A minibinder against a Cladophialophora BTB domain-containing protein

Target sequence: MVQFWVHESVLRQSAWFQKCLDSGMCEQTTRIVNLPEDDPDVFEIIFKWLYGDKQIREENVLRIASTYITTDIYGLLDLQNALVDAIRELCATTRLGPSDAALIYRLSPDCCELRNFVVAKLHHDICKWPDDYGRQGVESGLYGREMRALQVEDTELAGLLYRKCKGNMLLLQPATYPTYI

Starting binder, a 72-residue minibinder: MSKNLSRRERHRAAMREIRKVMYRQEMKKQGIDPSDEEVEAYLNSGPTGTKSFPPDAKESADTDAFKIGISQ

Computed backbone of the complex, before any changes:
């Protein structure tokens, strides 16, 4: 178990915590809030933000994404915006793997900025490095296997990418993938 | 939504899935392919420790503070 000591006024920056503390008779008596659903590494990012450390130093896209998902629950819009900015900055010099993109897409809230970014970034990377993303055939290139898995398991995302690529990606077309048959 | 779960249950599931994927990725960098049982053991072992405000401060006697417990 990881424990954080947080002033009440600091917690109340979150509408979710404000409601929790206003309605939580047990929590007000014990001065304890248990969050068994949360990731302590994610909460540490939130904790630092609430205390004024506005620099997102995280370099793992999946940690940034899980923090975004958690901040959506806690209603921390400014932090959510900072997290999208952080993932944009990180991905400006790195590529987004299709498996990571698919995971983030599936677990993110519907119609959120994180989802929009993931689709746009993966589309950009496919267009810029098509051979690495399976252009030469099923499972070809650095990410070819991950792209094939995406087509099989993540059909909504695959459809969005197919439309953005205007049908130019062989790995997105069922007729070129024997395992689809 | 892929399941008819409560928001809290979906959040827990999402966090566990991301932790699992991150663990497998870290192990792959070390040349290790952990079994499903080893991954589950990792997820259930959970970290321990205490954090405070500011990070280098001792635990406060201030009655305005809450203890936030995260276990998993």
């Amino acid at each position: 178990m990881v424990q954080f000591w947080v002033h009440e006024s600091v917690l109340r920056q979150s509408a979710w915590f404000q409601k929790c503390l206003d309605s939580g008779m047990c929590e007000q008596t014990t001065r304890i809030v248990n969050l068994p659903e949360d990731d302590p590494d994610v909460f540490e990012i939130i904790f630092k933000w609430l205390y004024g450390d506005k620099q997102i130093r995280e370099e793992n896209v999946l940690r940034i994404a899980s923090t975004y998902i958690t901040t959506d629950i806690y209603g921390l819009l400014d932090l959510q915006n900072a997290l999208v900015d952080a993932i944009r900055e990180l991905c400006a010099t790195t590529r987004l793997g299709p498996s990571d993109a698919a995971l983030i897409y599936r677990l993110s809230p519907d119609c959120c900025e994180l989802r929009n970014f993931v689709v746009a970034k993966l589309h950009h990377d496919i267009c810029k490095w098509p051979d690495d993303y399976g252009r030469q055939g099923v499972e070809s290139g650095l990410y070819g296997r991950e792209m094939r898995a995406l087509q099989v398991e993540d059909t909504e995302l695959a459809g969005l990418l197919y439309r953005k690529c205007k049908g130019n990606m062989l790995l997105l077309q069922p007729a070129t993938y024997p395992t689809y048959i | 939504m892929s399941k008819n779960l409560s928001r809290r249950e979906r959040h827990r599931a999402a966090m566990r899935e991301i932790r699992k994927v991150m663990y497998r990725q870290e192990m792959k960098k070390q040349g290790i392919d952990p079994s499903d049982e080893e991954v589950e053991a990792y997820l259930n072992s959970g970290p321990t420790g205490t954090k405070s405000f500011p990070p280098d401060a001792k635990e406060s006697a201030d009655t305005d503070a809450f203890k936030i417990g995260i276990s998993q």

The site had two parts. The binder's first helix lay across a helical face of the target that included Leu62, Ser66, Leu103 and Leu107, with acidic Glu37, Asp38 and Asp39 alongside. Further along, two binder strands flanked the target's N-terminal strand, the second also pairing with the target's Arg31 to Leu35. All structures were computed, and every verdict on binding rests on a prediction, with nothing measured.

The first mutant, E17D/I18L, performed about as well in silico as the starting design, which remained the incumbent. In the binder's helix, Glu17 had packed on the target's Leu103 and formed a salt bridge with Arg106; the shorter aspartate did neither. Leu18 kept isoleucine's contacts with the target's Leu62, Ser66 and Leu107 and added Leu103, which may have offset the loss.

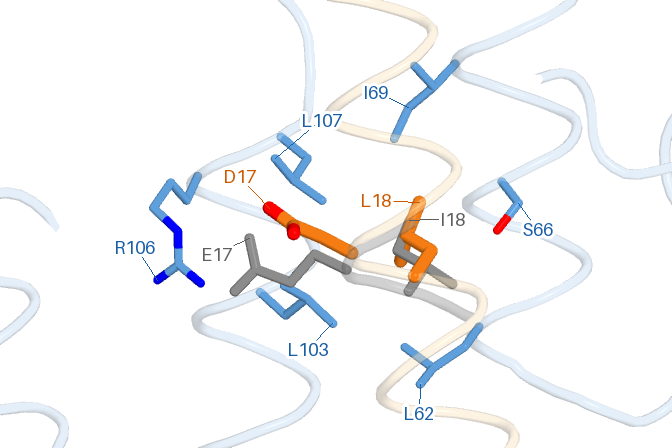
E17D/I18L near the target's Leu62, Leu103, Arg106 and Leu107, with old side chains gray, new ones orange and target residues blue. These views use one predicted model apiece and draw its polar contacts as dashes; some don't hold up in repeat predictions, and the text doesn't count them.

K51G/F53Q was expected to make little difference. Lys51, on the binder's first strand, had bridged to the target's Glu44 and paired through its backbone with Gln3 and Trp5; glycine kept only the Gln3 pairing. In the following loop, Gln53 retained the target's Trp5 but gave up phenylalanine's packing on His7, Phe47 and Tyr51. The binder's Ser52 picked up Glu44 and Phe47, perhaps compensating.

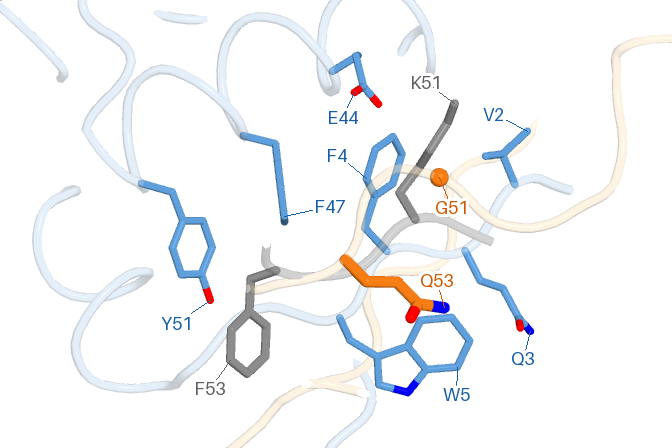
K51G/F53Q with the target's Gln3, Trp5, Glu44, Phe47 and Tyr51.

P47F/K51R also came out level in silico. Phenylalanine at binder loop position 47 extended proline's packing from the target's Val2 to Pro40. Arg51 bridged to the target's Asp41 as well as Glu44, but lost the backbone bond to Trp5. Although a long cation suits this acidic patch, the pair brought no predicted gain.

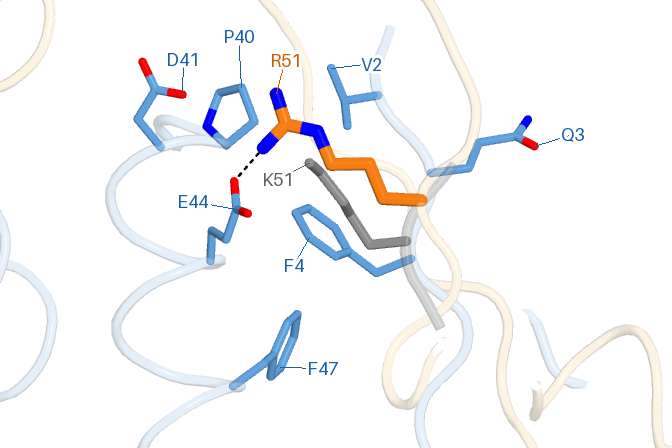
K51R beside the target's Phe4, Asp41 and Glu44.

For P47S, the prediction was essentially unchanged. The binder's serine kept the backbone hydrogen bond to the target's Met1 and lost the packing on Val2, suggesting that this side-chain contact mattered little.

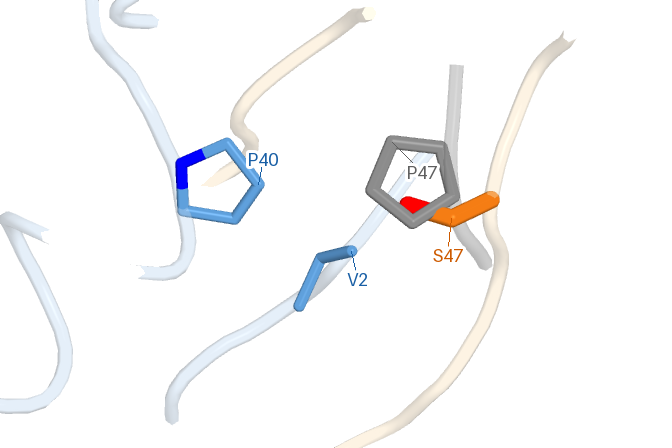
P47S with the target's Val2 and Pro40.

G69Q outperformed the starting design in silico and became the incumbent. Gly69, in the binder's second strand, had offered only backbone hydrogen bonds to the target's Val33 and Leu35. Glutamine kept these, packed on Met1 and Ile32, and hydrogen-bonded to Gln3 and Asn34. It probably helped by reaching across to both neighboring target strands, and glutamine also generally favors a strand more than glycine does.

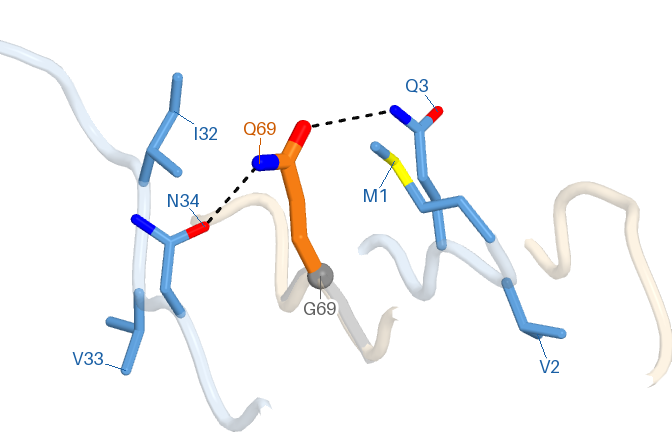
G69Q among the target's Met1, Gln3, Ile32 and Asn34.

M22T/K51E was expected to hurt binding and was dropped. The binder's Met22 had rested on the target's Asn60, Leu62 and Arg63, which the shorter threonine only grazed. Glu51 lost the salt bridge to the target's Glu44, and its backbone pairing with Gln3 passed to neighboring binder residues. Glycine had been tolerated here, so placing like charges together seems a likelier problem than losing the bridge. The helix mutation could equally have been responsible.

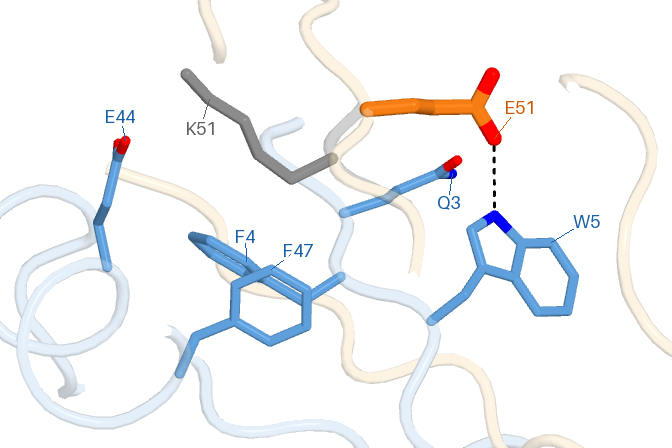
K51E with the target's Gln3, Trp5 and Glu44.

A57V neither outperformed nor underperformed the incumbent in silico. Ala57, in the loop between the binder's strands, had touched the target's Tyr51, whereas valine found no consistent partner. That contact appeared dispensable.

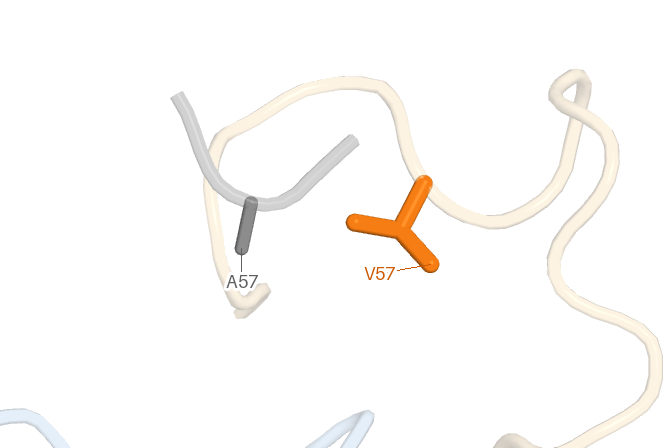
A57V, with the old binder laid onto the new pose and no target residue close enough to draw.

With D64H, predicted binding again held steady. Histidine, just before the binder's second strand, kept the backbone bond to the target's Glu8 and exchanged a hydrogen bond to Arg31 for packing against it. Removing a negative charge near Glu8 might have seemed useful, but no benefit showed.

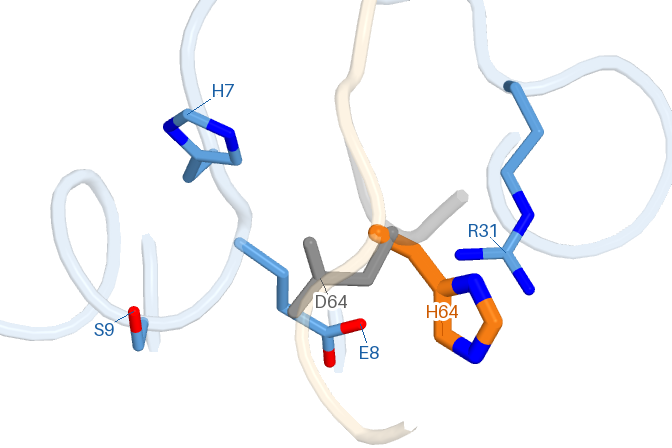
D64H near the target's His7, Glu8, Ser9 and Arg31.

F66M/I70V was expected to help, and it became the incumbent, with Gln69 retained. Both mutations lay in the binder's second strand and preserved its backbone pairing. Met66 stayed against the target's Glu8, Leu11, Leu21 and Arg31 but no longer reached Glu27 or Gln28, as phenylalanine had. Val70 kept isoleucine's contacts with the target's Phe4, Asp38, Pro40 and Phe43 and added Leu35, to which the binder's Ser71 gained a backbone bond. Slimmer hydrophobic side chains may have let the strand seat better, though neither mutation can be credited alone.

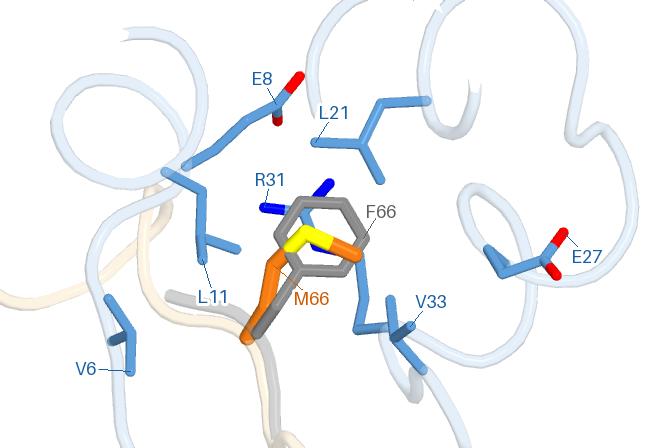
F66M against the target's Glu8, Leu11, Leu21 and Arg31.

P47R matched this new incumbent in silico without displacing it. Arginine gave up proline's packing on the target's Val2 and formed salt bridges with Asp39 and Asp41, while the binder's Gly49 lost a backbone bond to Met1. Salt bridges at an exposed edge compete with water, which may be why the complementary charge added so little.

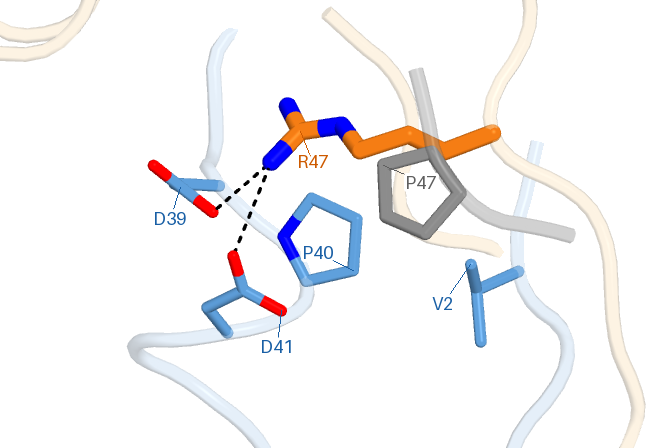
P47R with the target's Val2, Asp39, Pro40 and Asp41.

T50E/S52A was expected neither to help nor to hurt. Both original residues, in the binder's first strand, had only brushed the target. Glu50 now packed on and hydrogen-bonded to the target's Trp5, while Ala52 stayed marginal. The binder's Phe53 moved from Trp5 and His7 to Phe4, Phe47 and Lys48, so contacts were largely redistributed.

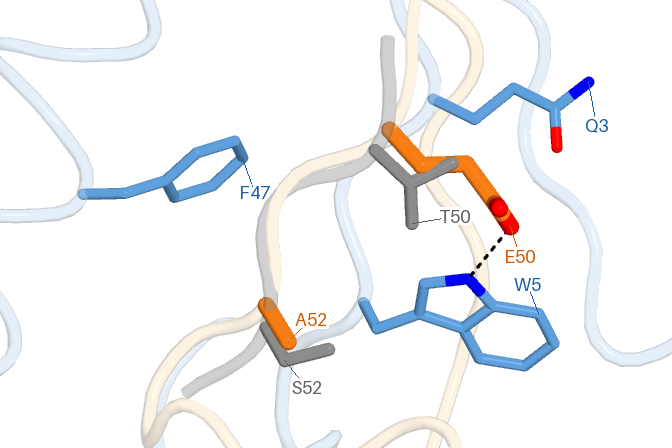
T50E/S52A beside the target's Gln3, Trp5 and Phe47.

V21A/A57V left the computed picture of binding much the same. Shortening the binder's Val21 loosened the helix's contact with the target's Leu62 and Leu103. This time Val57 packed on the target's Trp5 and His7 in place of alanine's Tyr51, and the binder's Phe53 shifted away from those same residues. The differing behavior of Val57 in two mutants suggested a loop with no single preferred arrangement.

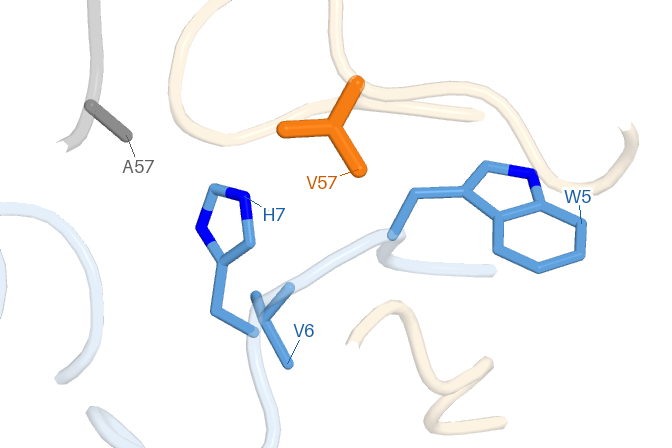
A57V near the target's Trp5, Val6 and His7, with the old binder laid onto the new pose.

S71G was neutral in silico. At the end of the binder's second strand, glycine lost serine's packing on the target's Met1, kept the backbone bond to Leu35 and added another to Asp38. The backbone seemed to do most of the work here.

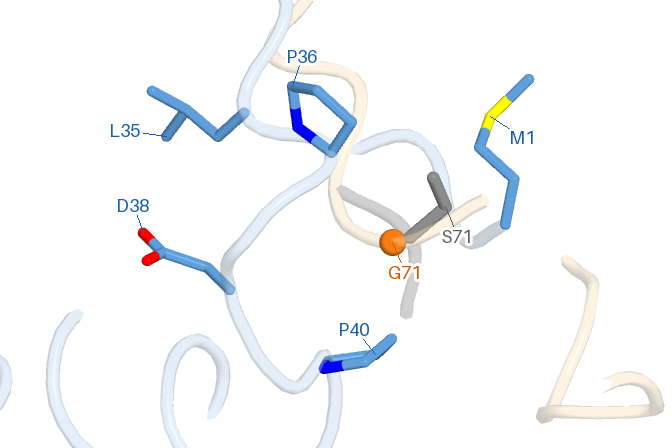
S71G with the target's Met1, Leu35 and Asp38.

No real change was predicted for Q25H. Histidine in the binder's helix preserved glutamine's hydrogen bond to the target's Asp100 and also packed against it. Either side chain can donate to a carboxylate, which probably made them interchangeable.

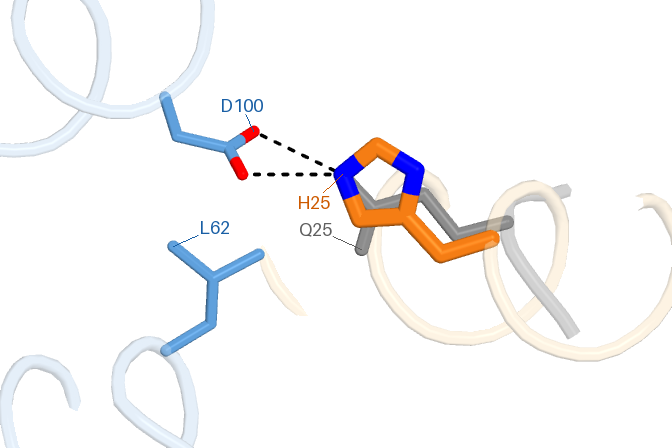
Q25H beside the target's Leu62 and Asp100.

R8Y/E59T underperformed the incumbent in silico. The binder's Arg8 had packed on and formed a salt bridge with the target's Glu37, whereas tyrosine merely skimmed Pro36 and Asp38. The binder's nearby His11 also lost its hold on Glu37 and Asp38. In the binder's loop, Thr59 kept the target's His7 but lost glutamate's contact with Val10. Weaker anchoring on the acidic loop is a plausible cause, although the two mutations were never separated.

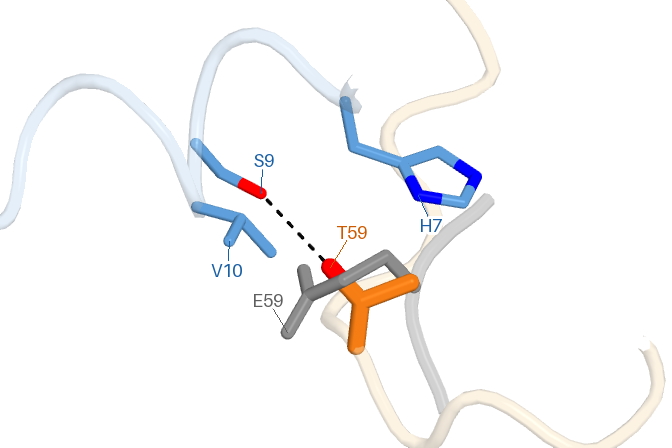
E59T near the target's His7, Ser9 and Val10.

The best design was therefore F66M/G69Q/I70V, which outperformed the start in silico and had a confidently predicted interface. Its Gln69 still packed on the target's Met1 and Ile32, but the side-chain hydrogen bonds to Gln3 and Asn34 were absent from this model, making them the less certain part of its contribution.

Final sequence: MSKNLSRRERHRAAMREIRKVMYRQEMKKQGIDPSDEEVEAYLNSGPTGTKSFPPDAKESADTDAMKIQVSQ

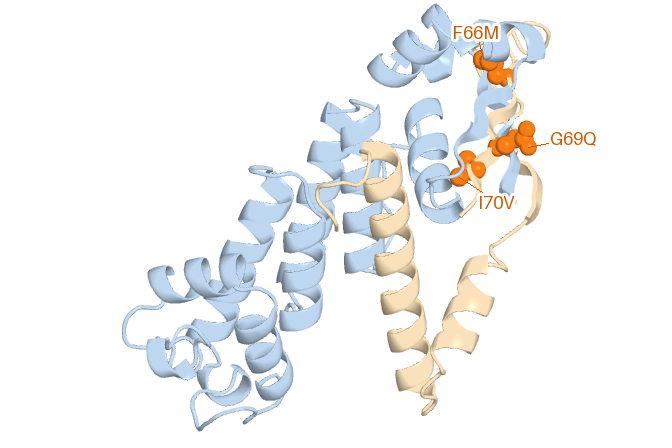
The final complex, with the target pale blue, the binder pale orange and the side chains that differ from the start as orange spheres.

For this target, the predictions favor a well-seated second binder strand, where every gain arose. Its backbone should pair with the target's Val2, Phe4 and Val6 on one side and Arg31, Val33 and Leu35 on the other. Binder positions 66, 68 and 70 should present hydrophobic side chains toward the target's Leu11, Leu21, Leu35 and Phe43. Methionine at 66 and valine at 70 were preferred as a pair, while Ile68 was never varied. At 69, glutamine was favored over glycine.

On the binder's helix, the models favor keeping nonpolar side chains at 18 and 22 against the surface around the target's Leu62, Arg8 facing Glu37, and a hydrogen-bond donor at 25 for Asp100. Binder positions 47, 57, 64 and 71 tolerated the substitutions tried, and extra salt bridges from 47 or 51 brought no predicted reward. The changes to avoid, with the caution that each was seen only in a double mutant, are an acid at 51 near the target's Glu44, a short polar residue at 22, and tyrosine at 8 combined with threonine at 59.